Designing a minibinder against a Chloroflexota response regulator

The target, a response regulator from a Chloroflexota bacterium (possibly one domain of it), poses a problem of mixed chemistry. The site combines a nonpolar helix face with acidic side chains and neighbouring loops. A binder has to cover the hydrocarbon without stranding polar groups away from water. All structures and binding outcomes here come from computation, not experiment.

Target sequence: MTTLLYVEDHPPARLLMQAIIAELTDCELITAESGAAARALLTQHTPDLYIIDLDLPDTDGLALAAALTQTHAAPVILVSAYAEAIQTDQFTHSDYVYLAKPLDPDDVAAAVRRALARH

Starting binder, 67 residues: MRESFEERFEKAKKRLKKLGGLDDVQEFYEAVFRNGKDGEKAERYMRILEKLITMVEEEEEEERKKK

Backbone model:
Amino acid sequence: MTTLLYVEDHPPARLLMQAIIAELTDCELITAESGAAARALLTQHTPDLYIIDLDLPDTDGLALAAALTQTHAAPVILVSAYAEAIQTDQFTHSDYVYLAKPLDPDDVAAAVRRALARH
Amino acid sequence: MRESFEERFEKAKKRLKKLGGLDDVQEFYEAVFRNGKDGEKAERYMRILEKLITMVEEEEEEERKKK
Repeated sequence: MTTLLYVEDHPPARLLMQAIIAELTDCELITAESGAAARALLTQHTPDLYIIDLDLPDTDGLALAAALTQTHAAPVILVSAYAEAIQTDQFTHSDYVYLAKPLDPDDVAAAVRRALARH
Repeated sequence: MRESFEERFEKAKKRLKKLGGLDDVQEFYEAVFRNGKDGEKAERYMRILEKLITMVEEEEEEERKKK
């Protein structure tokens, strides 16, 4: 069973990702509403993939990705409402996969498959 | 006796209005509408929309039980 961890503070966005993953993949999705919640989940779970919203209220999404992967190594998908930020130099040299909001279900499924195939 | 895509879309719209106009759900609802009735992609996205609305309704029901 492949387990994905999605970190997103907005409840409808968490539910949208749950619906996308349920309909288009055979993965299990667990969600966290904050960076702190995500860190707490790692005491009980070992996700195969992280999906992290860069716009979190309590932490920098990149800093969170680093912290989570240091605890449990797994590939990362970054999600941003700002496609412009995705194209800036701070993201161009990372191994991370990037998605822009608004989320397109087919793009999400493809990103998940691509990220999992690399690891 | 299949419902048409338009009938399903109108039902989804009514259900969304009861939920108070959630921004992320509303944007996805409009994306489904823009894809129209076009084959397998439209059907996939409609199923995701319908599932999402059901999940939001279930979340609201669970929140009411906590009170």

At the outset, the binder's third helix lays I48, K51, L52, M55, V56 and E59 along the target helix that runs through L15, A19 and E23. Binder R44 and R47 form salt bridges with target D106 and E23, respectively, and binder Y45 hydrogen-bonds to target D104 and D106. From the binder's second helix, D24 hydrogen-bonds to target H10, while F28 rests on target L16 and P105. All substitutions are in the binder, and each variant is built on the best design so far.

1. With the starting design as the baseline, R44F sharply lowers predicted affinity. The arginine on the third helix lies against target L24 and pairs with target D106. Phenylalanine cannot supply that charge, and its rigid ring may fit poorly, but no reliable bound structure emerges to check either idea.

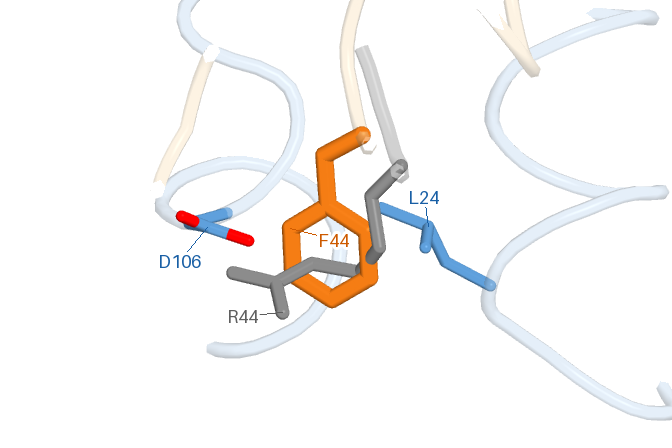
R44F beside target L24 and D106, with the old side chain in gray, the new one in orange and target residues in blue. Dashes in these pictures mark polar contacts in a single prediction; a bond that most other predictions lack is treated as absent in the text.

2. The binder with D24H/I48S/M55D is predicted to fall far short of the starting design, and its placement is uncertain. The original I48 sits among target A19, I20, E23, L24 and P105, and M55 covers target L15, Q18 and A19. Polar replacements plausibly suit these largely nonpolar surroundings badly, though disturbing binder D24's hydrogen bonds may also count.

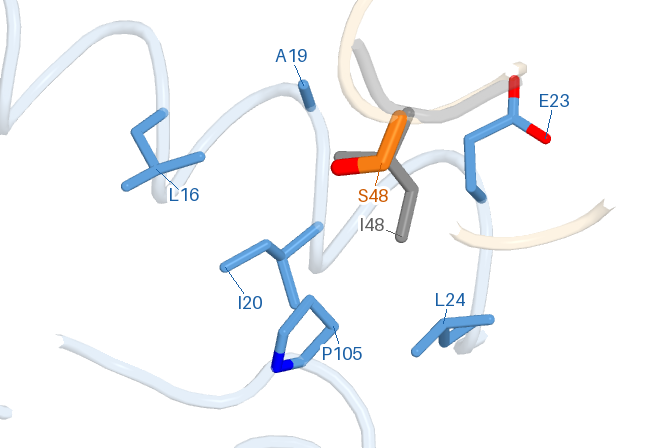
I48S, laid onto the earlier design's pose, with target L16, A19, I20, E23, L24 and P105.

3. Computed against the starting design, R44A/K51R/L52V is about flat for binding. Alanine gives up the contacts with target L24 and D106, whereas the new R51 adds a salt bridge to target E23 and V52 still touches target L15 and L16. Gains and losses may cancel, and the starting design stays.

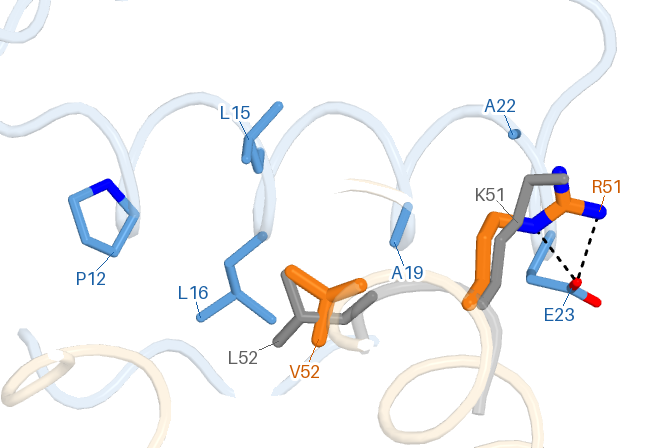
K51R and L52V with target P12, L15, L16, A19, A22 and E23.

4. The V25R/K41L/R47Y variant is expected to be far less able to bind, and it yields no dependable model of the complex. Tyrosine cannot keep binder R47's salt bridge to target E23. The other substitutions put a charge near target P12 and remove one near target D106, so any of them could contribute.

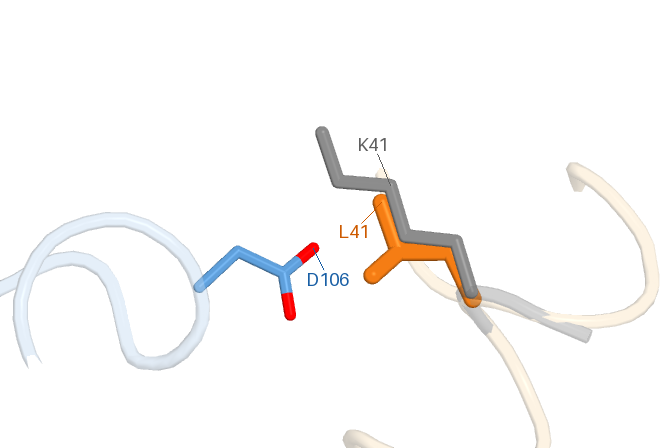
K41L, laid onto the earlier design's pose, near target D106.

5. L52V on the binder: predicted binding is up relative to the starting design. Valine meets the same target residues as leucine, L15 and L16. Elsewhere, binder Y45 settles against target D104, while contacts with target P12, A19 and A22 thin out. The shorter side chain may let the helix seat differently, though the contacts offer no clear explanation. This becomes the best design so far.

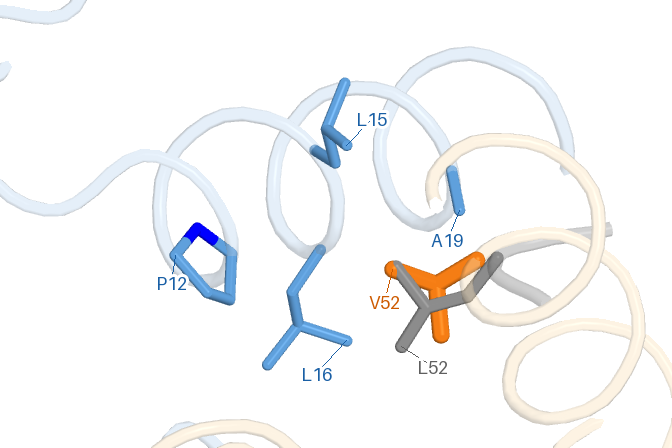
L52V with target P12, L15, L16 and A19.

6. The short version for F28Y/K51Q/V52M is likely worse binding in the model. On the second helix, Y28 leaves target L16 for the loop at P102 and hydrogen-bonds to the backbone of target L103. Binder Q51 and M52 keep their predecessors' partners, but R44 loses target L24 and Y45 loses its bond to the target D106 backbone. Those losses may outweigh the new bond.

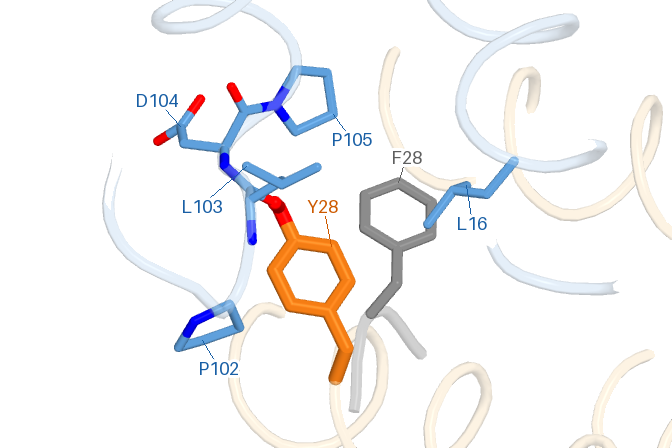
F28Y with target L16, P102, L103, D104 and P105.

7. Relative to the best design so far, F28N/Y29F/V32L raises predicted affinity. Binder N28 touches target L16 and P102 and hydrogen-bonds to the target L103 backbone. Its neighbours on the second helix, previously without steady contacts, now join in: F29 on target L16, and L32 on target D104 and P105. A small polar residue at the loop with nonpolar support nearby seems to suit the surface, and the substitutions are carried forward together.

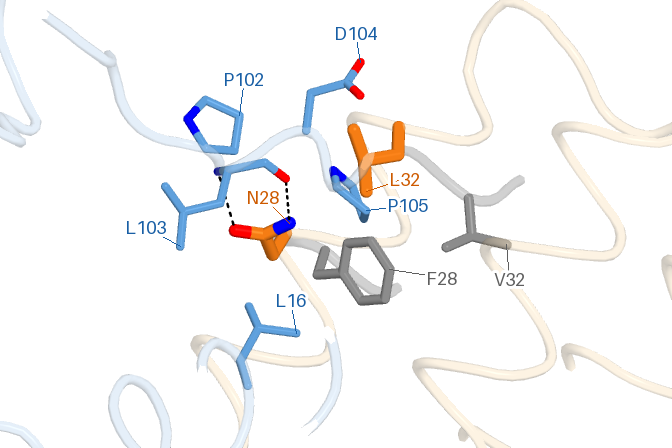
F28N and V32L with target L16, P102, L103, D104 and P105.

8. The binder with R44A/M55A is predicted to underperform the best design so far. Position 44 loses target L24 and D106, and binder Y45 loses part of its hold on target D104 and D106. Binder K41 picks up a salt bridge to D106, apparently without making good the loss. Binder M55 only grazes the target beforehand, which points tentatively to position 44.

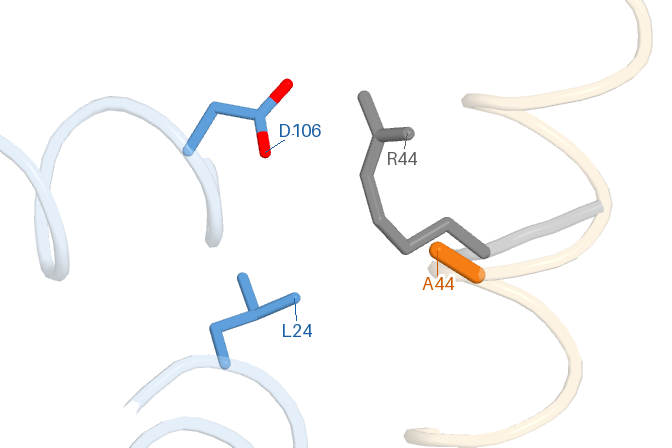
R44A beside target L24 and D106.

9. For V25I/K51R/E59L, the computed outcome is positive for binding against the best design so far. Binder I25 extends from target P12 to L16, and L59 reaches target L15, where glutamate makes no steady contact. Binder R51 lies across target A19 and A22 and forms a salt bridge with target E23. Added nonpolar coverage and charge pairing may both help, and all three substitutions are kept.

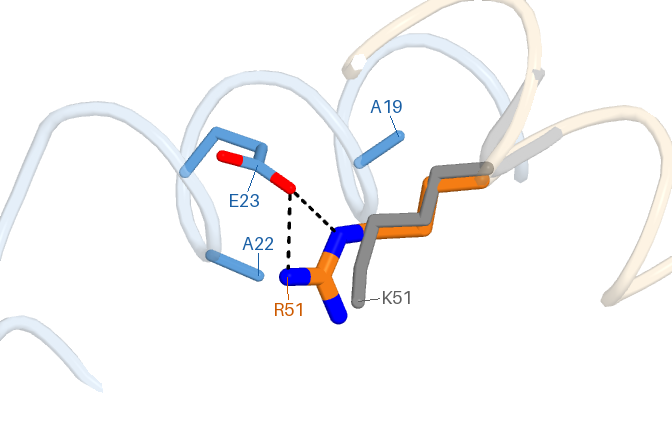
K51R with target A19, A22 and E23.

10. The G21E/D23N/Q26F variant is expected to be much less able to bind. None of the new side chains makes steady contact, and binder Y45 loses its bond to the target D106 backbone. These changes hardly explain so large a drop. One possibility is that the binder loop before the second helix needs glycine's conformational freedom.

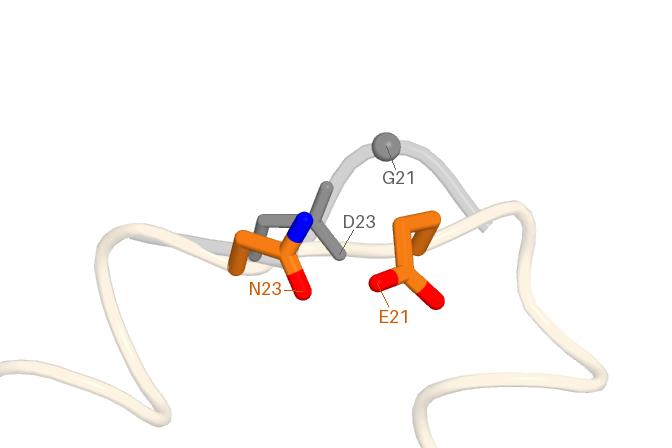
G21E and D23N, with the old binder laid onto the new pose and no target residue close enough to be drawn.

11. F29H/R44A on the binder: predicted binding is far below the best design so far. The more polar histidine fails to keep phenylalanine's contact with target L16, and alanine drops the salt bridge to target D106, which binder K41 takes up. Binder L32 and Y45 also stop resting on target D104. Both helices appear to lose grip.

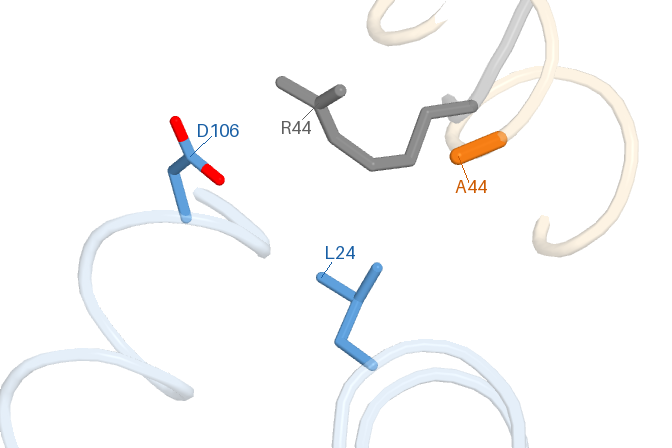
R44A with target L24 and D106.

12. In short, I25Y/R44H/R51M is predicted to bind much worse. Binder Y25 retains target P12 but loses L16. Binder H44 trades the salt bridge with target D106 for a hydrogen bond to target E23, while M51 covers target A19 and A22 but cannot pair with E23. Similar bulk seems a poor replacement for arginine's charge, although the substitutions cannot be separated.

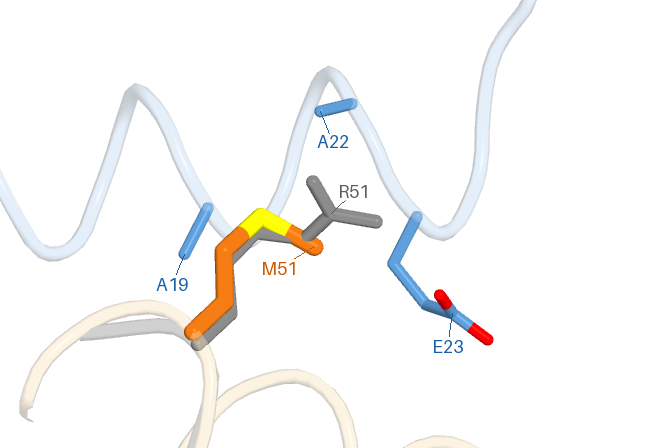
R51M with target A19, A22 and E23.

13. Taking the best design so far as the baseline, R44A lowers predicted affinity. This isolates the arginine's contribution. Its contacts with target L24 and D106 vanish, as do binder Y45's hydrogen bonds to D106, and a new salt bridge from binder K41 to D106 does not restore the outcome. The arginine probably helps position the tyrosine too. In hindsight, the accompanying substitutions may mask this cost in variant 3.

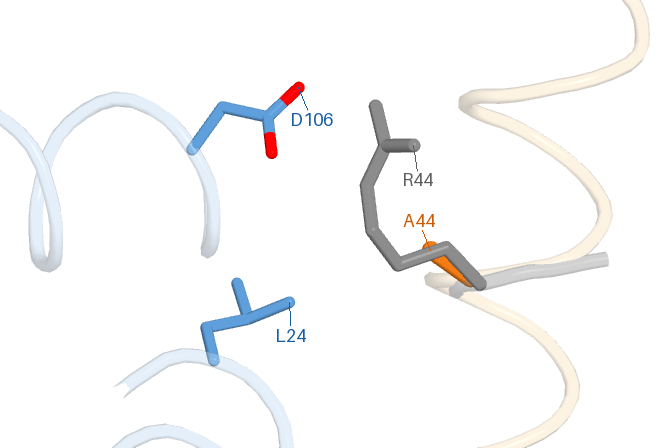
The single substitution R44A beside target L24 and D106.

14. The binder with N28M/Y45N/R51A is predicted to trail the best design so far by a wide margin. Binder M28 touches target L16 but gives up the hydrogen bond to the target L103 backbone. Binder N45 only brushes target P105, apparently too short to reproduce tyrosine's bonds to target D104 and D106, and A51 loses the salt bridge to target E23. Several polar anchors disappear at once.

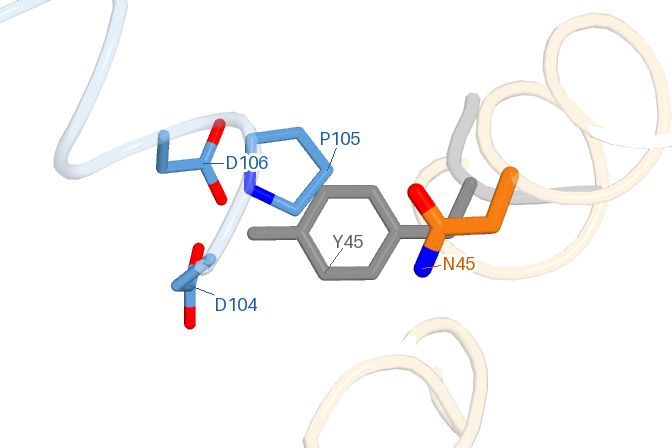
Y45N with target D104, P105 and D106.

15. Computed against the best design so far, R47H/L59D is negative for binding. Histidine, shorter than arginine and mostly neutral, loses the salt bridge to target E23. Farther along the third helix, aspartate abandons leucine's contact with target L15. Either loss could account for the decline.

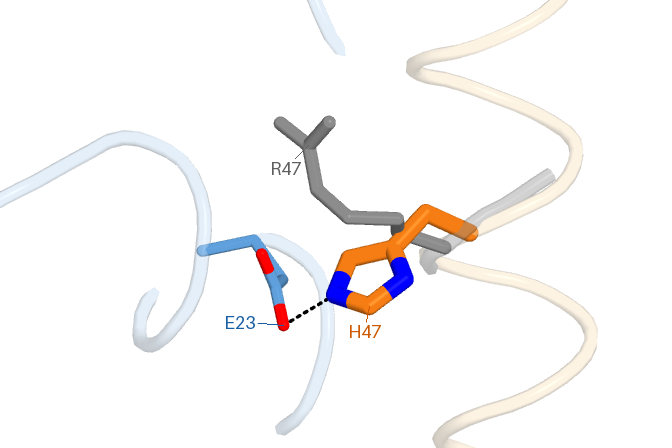
R47H beside target E23.

16. The L22D/D24E/F29L variant is expected to bind far less well. In the binder loop, aspartate barely reaches the target P12 that leucine covers. Binder E24 keeps aspartate's charge but loses its hydrogen bond to target H10, and binder L29 and I25 both lose target L16. Even conservative substitutions can change reach enough to break contacts.

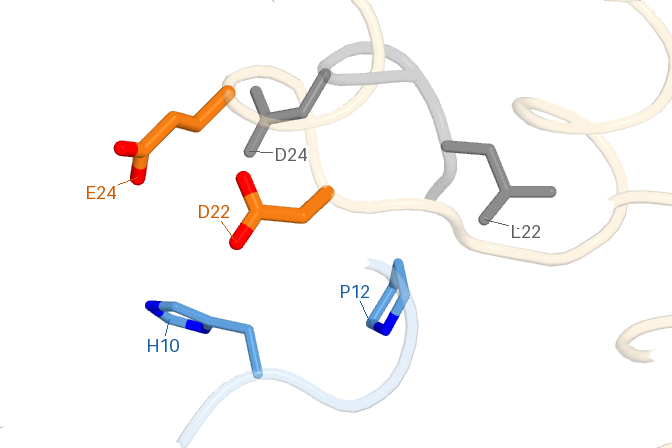
D24E and L22D with target H10 and P12.

17. L22F/R44A/M55F on the binder: modelled binding is sharply down. Binder F22 keeps target P12, and F55 adds target A19 to L15 and Q18. However, the salt bridge from position 44 goes, and binder I25 loses target L16. The drop exceeds that of R44A alone, suggesting that at least one ring fits poorly despite its contacts.

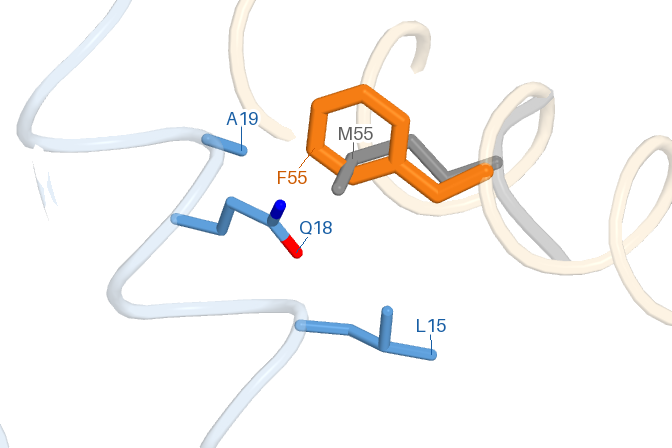
M55F with target L15, Q18 and A19.

18. The short version for L32F/R51P is likely much worse binding in the model. Binder F32 keeps target P105 but loses D104, and P51 gives up target A19, A22 and E23. Proline also lacks the amide hydrogen that a helix uses for backbone bonding. Distortion of the third helix might explain why distant contacts with target H10 and L16 disappear.

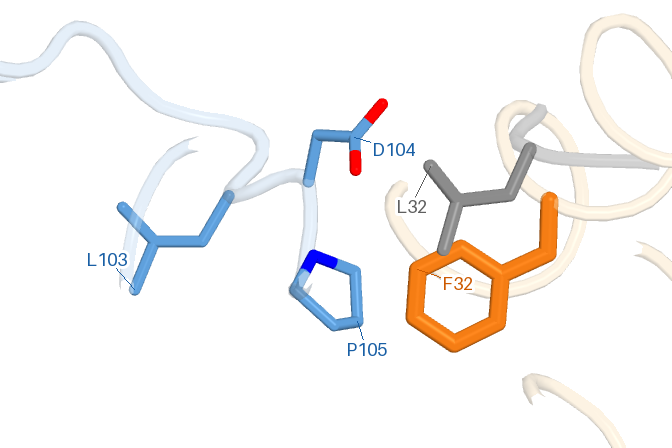
L32F with target L103, D104 and P105.

19. With the best design so far as the baseline, V56A/K67N raises predicted affinity. Position 56 only skims target L15 before and after, and position 67, at the binder's C terminus, has no steady contact in either form. The contacts do not explain the gain, though alanine's preference for helices might contribute. Both substitutions are kept.

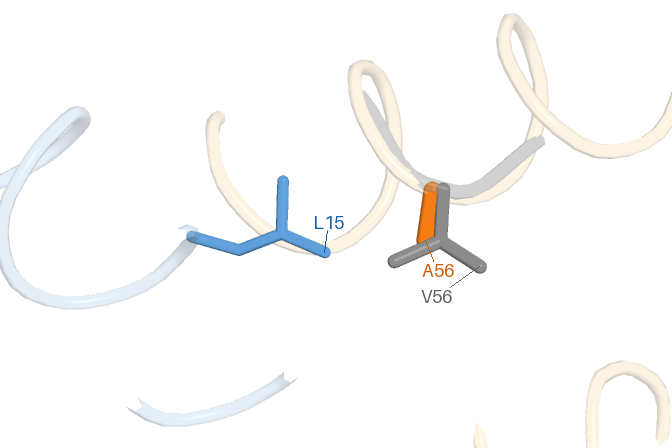
V56A beside target L15.

This last variant is the best overall. It carries V25I/F28N/Y29F/V32L/K51R/L52V/V56A/E59L/K67N, has a confidently modelled interface and is predicted to bind far better than the starting design.

Final binder: MRESFEERFEKAKKRLKKLGGLDDIQENFEALFRNGKDGEKAERYMRILERVITMAEELEEEERKKN

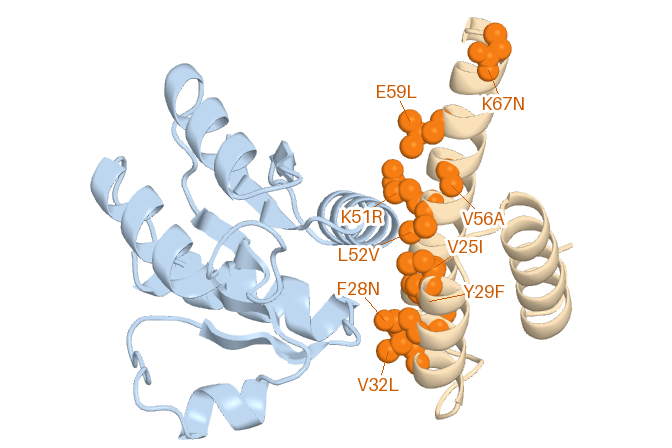
The final complex, with the target in pale blue, the binder in pale orange and side chains that differ from the start as orange spheres.

The predictions favor a nonpolar centre of moderately sized side chains. Binder I48 sits between the target helix and P105, V52 and M55 cover target L15, I25 and F29 meet target L16, and L22 and L32 rest on target P12 and P105, respectively. Binder L59 arrives with an improvement but makes no steady contact in the final model.

Around this centre, the predictions favor long cationic side chains, with binder R44 facing target D106 and R47 and R51 facing target E23. They also favor hydrogen-bonding groups of suitable reach: binder Y45 for target D104 and D106, N28 for the target L103 backbone, and D24 for target H10. Only L52V and the value of R44 are supported by single substitutions, so the other preferences are inferred from combinations. On that evidence, the predictions argue against removing the arginines, making the nonpolar contacts polar, enlarging them to aromatic rings at binder positions 22, 25, 32 or 55, replacing the loop glycine at 21, or putting proline in the third helix.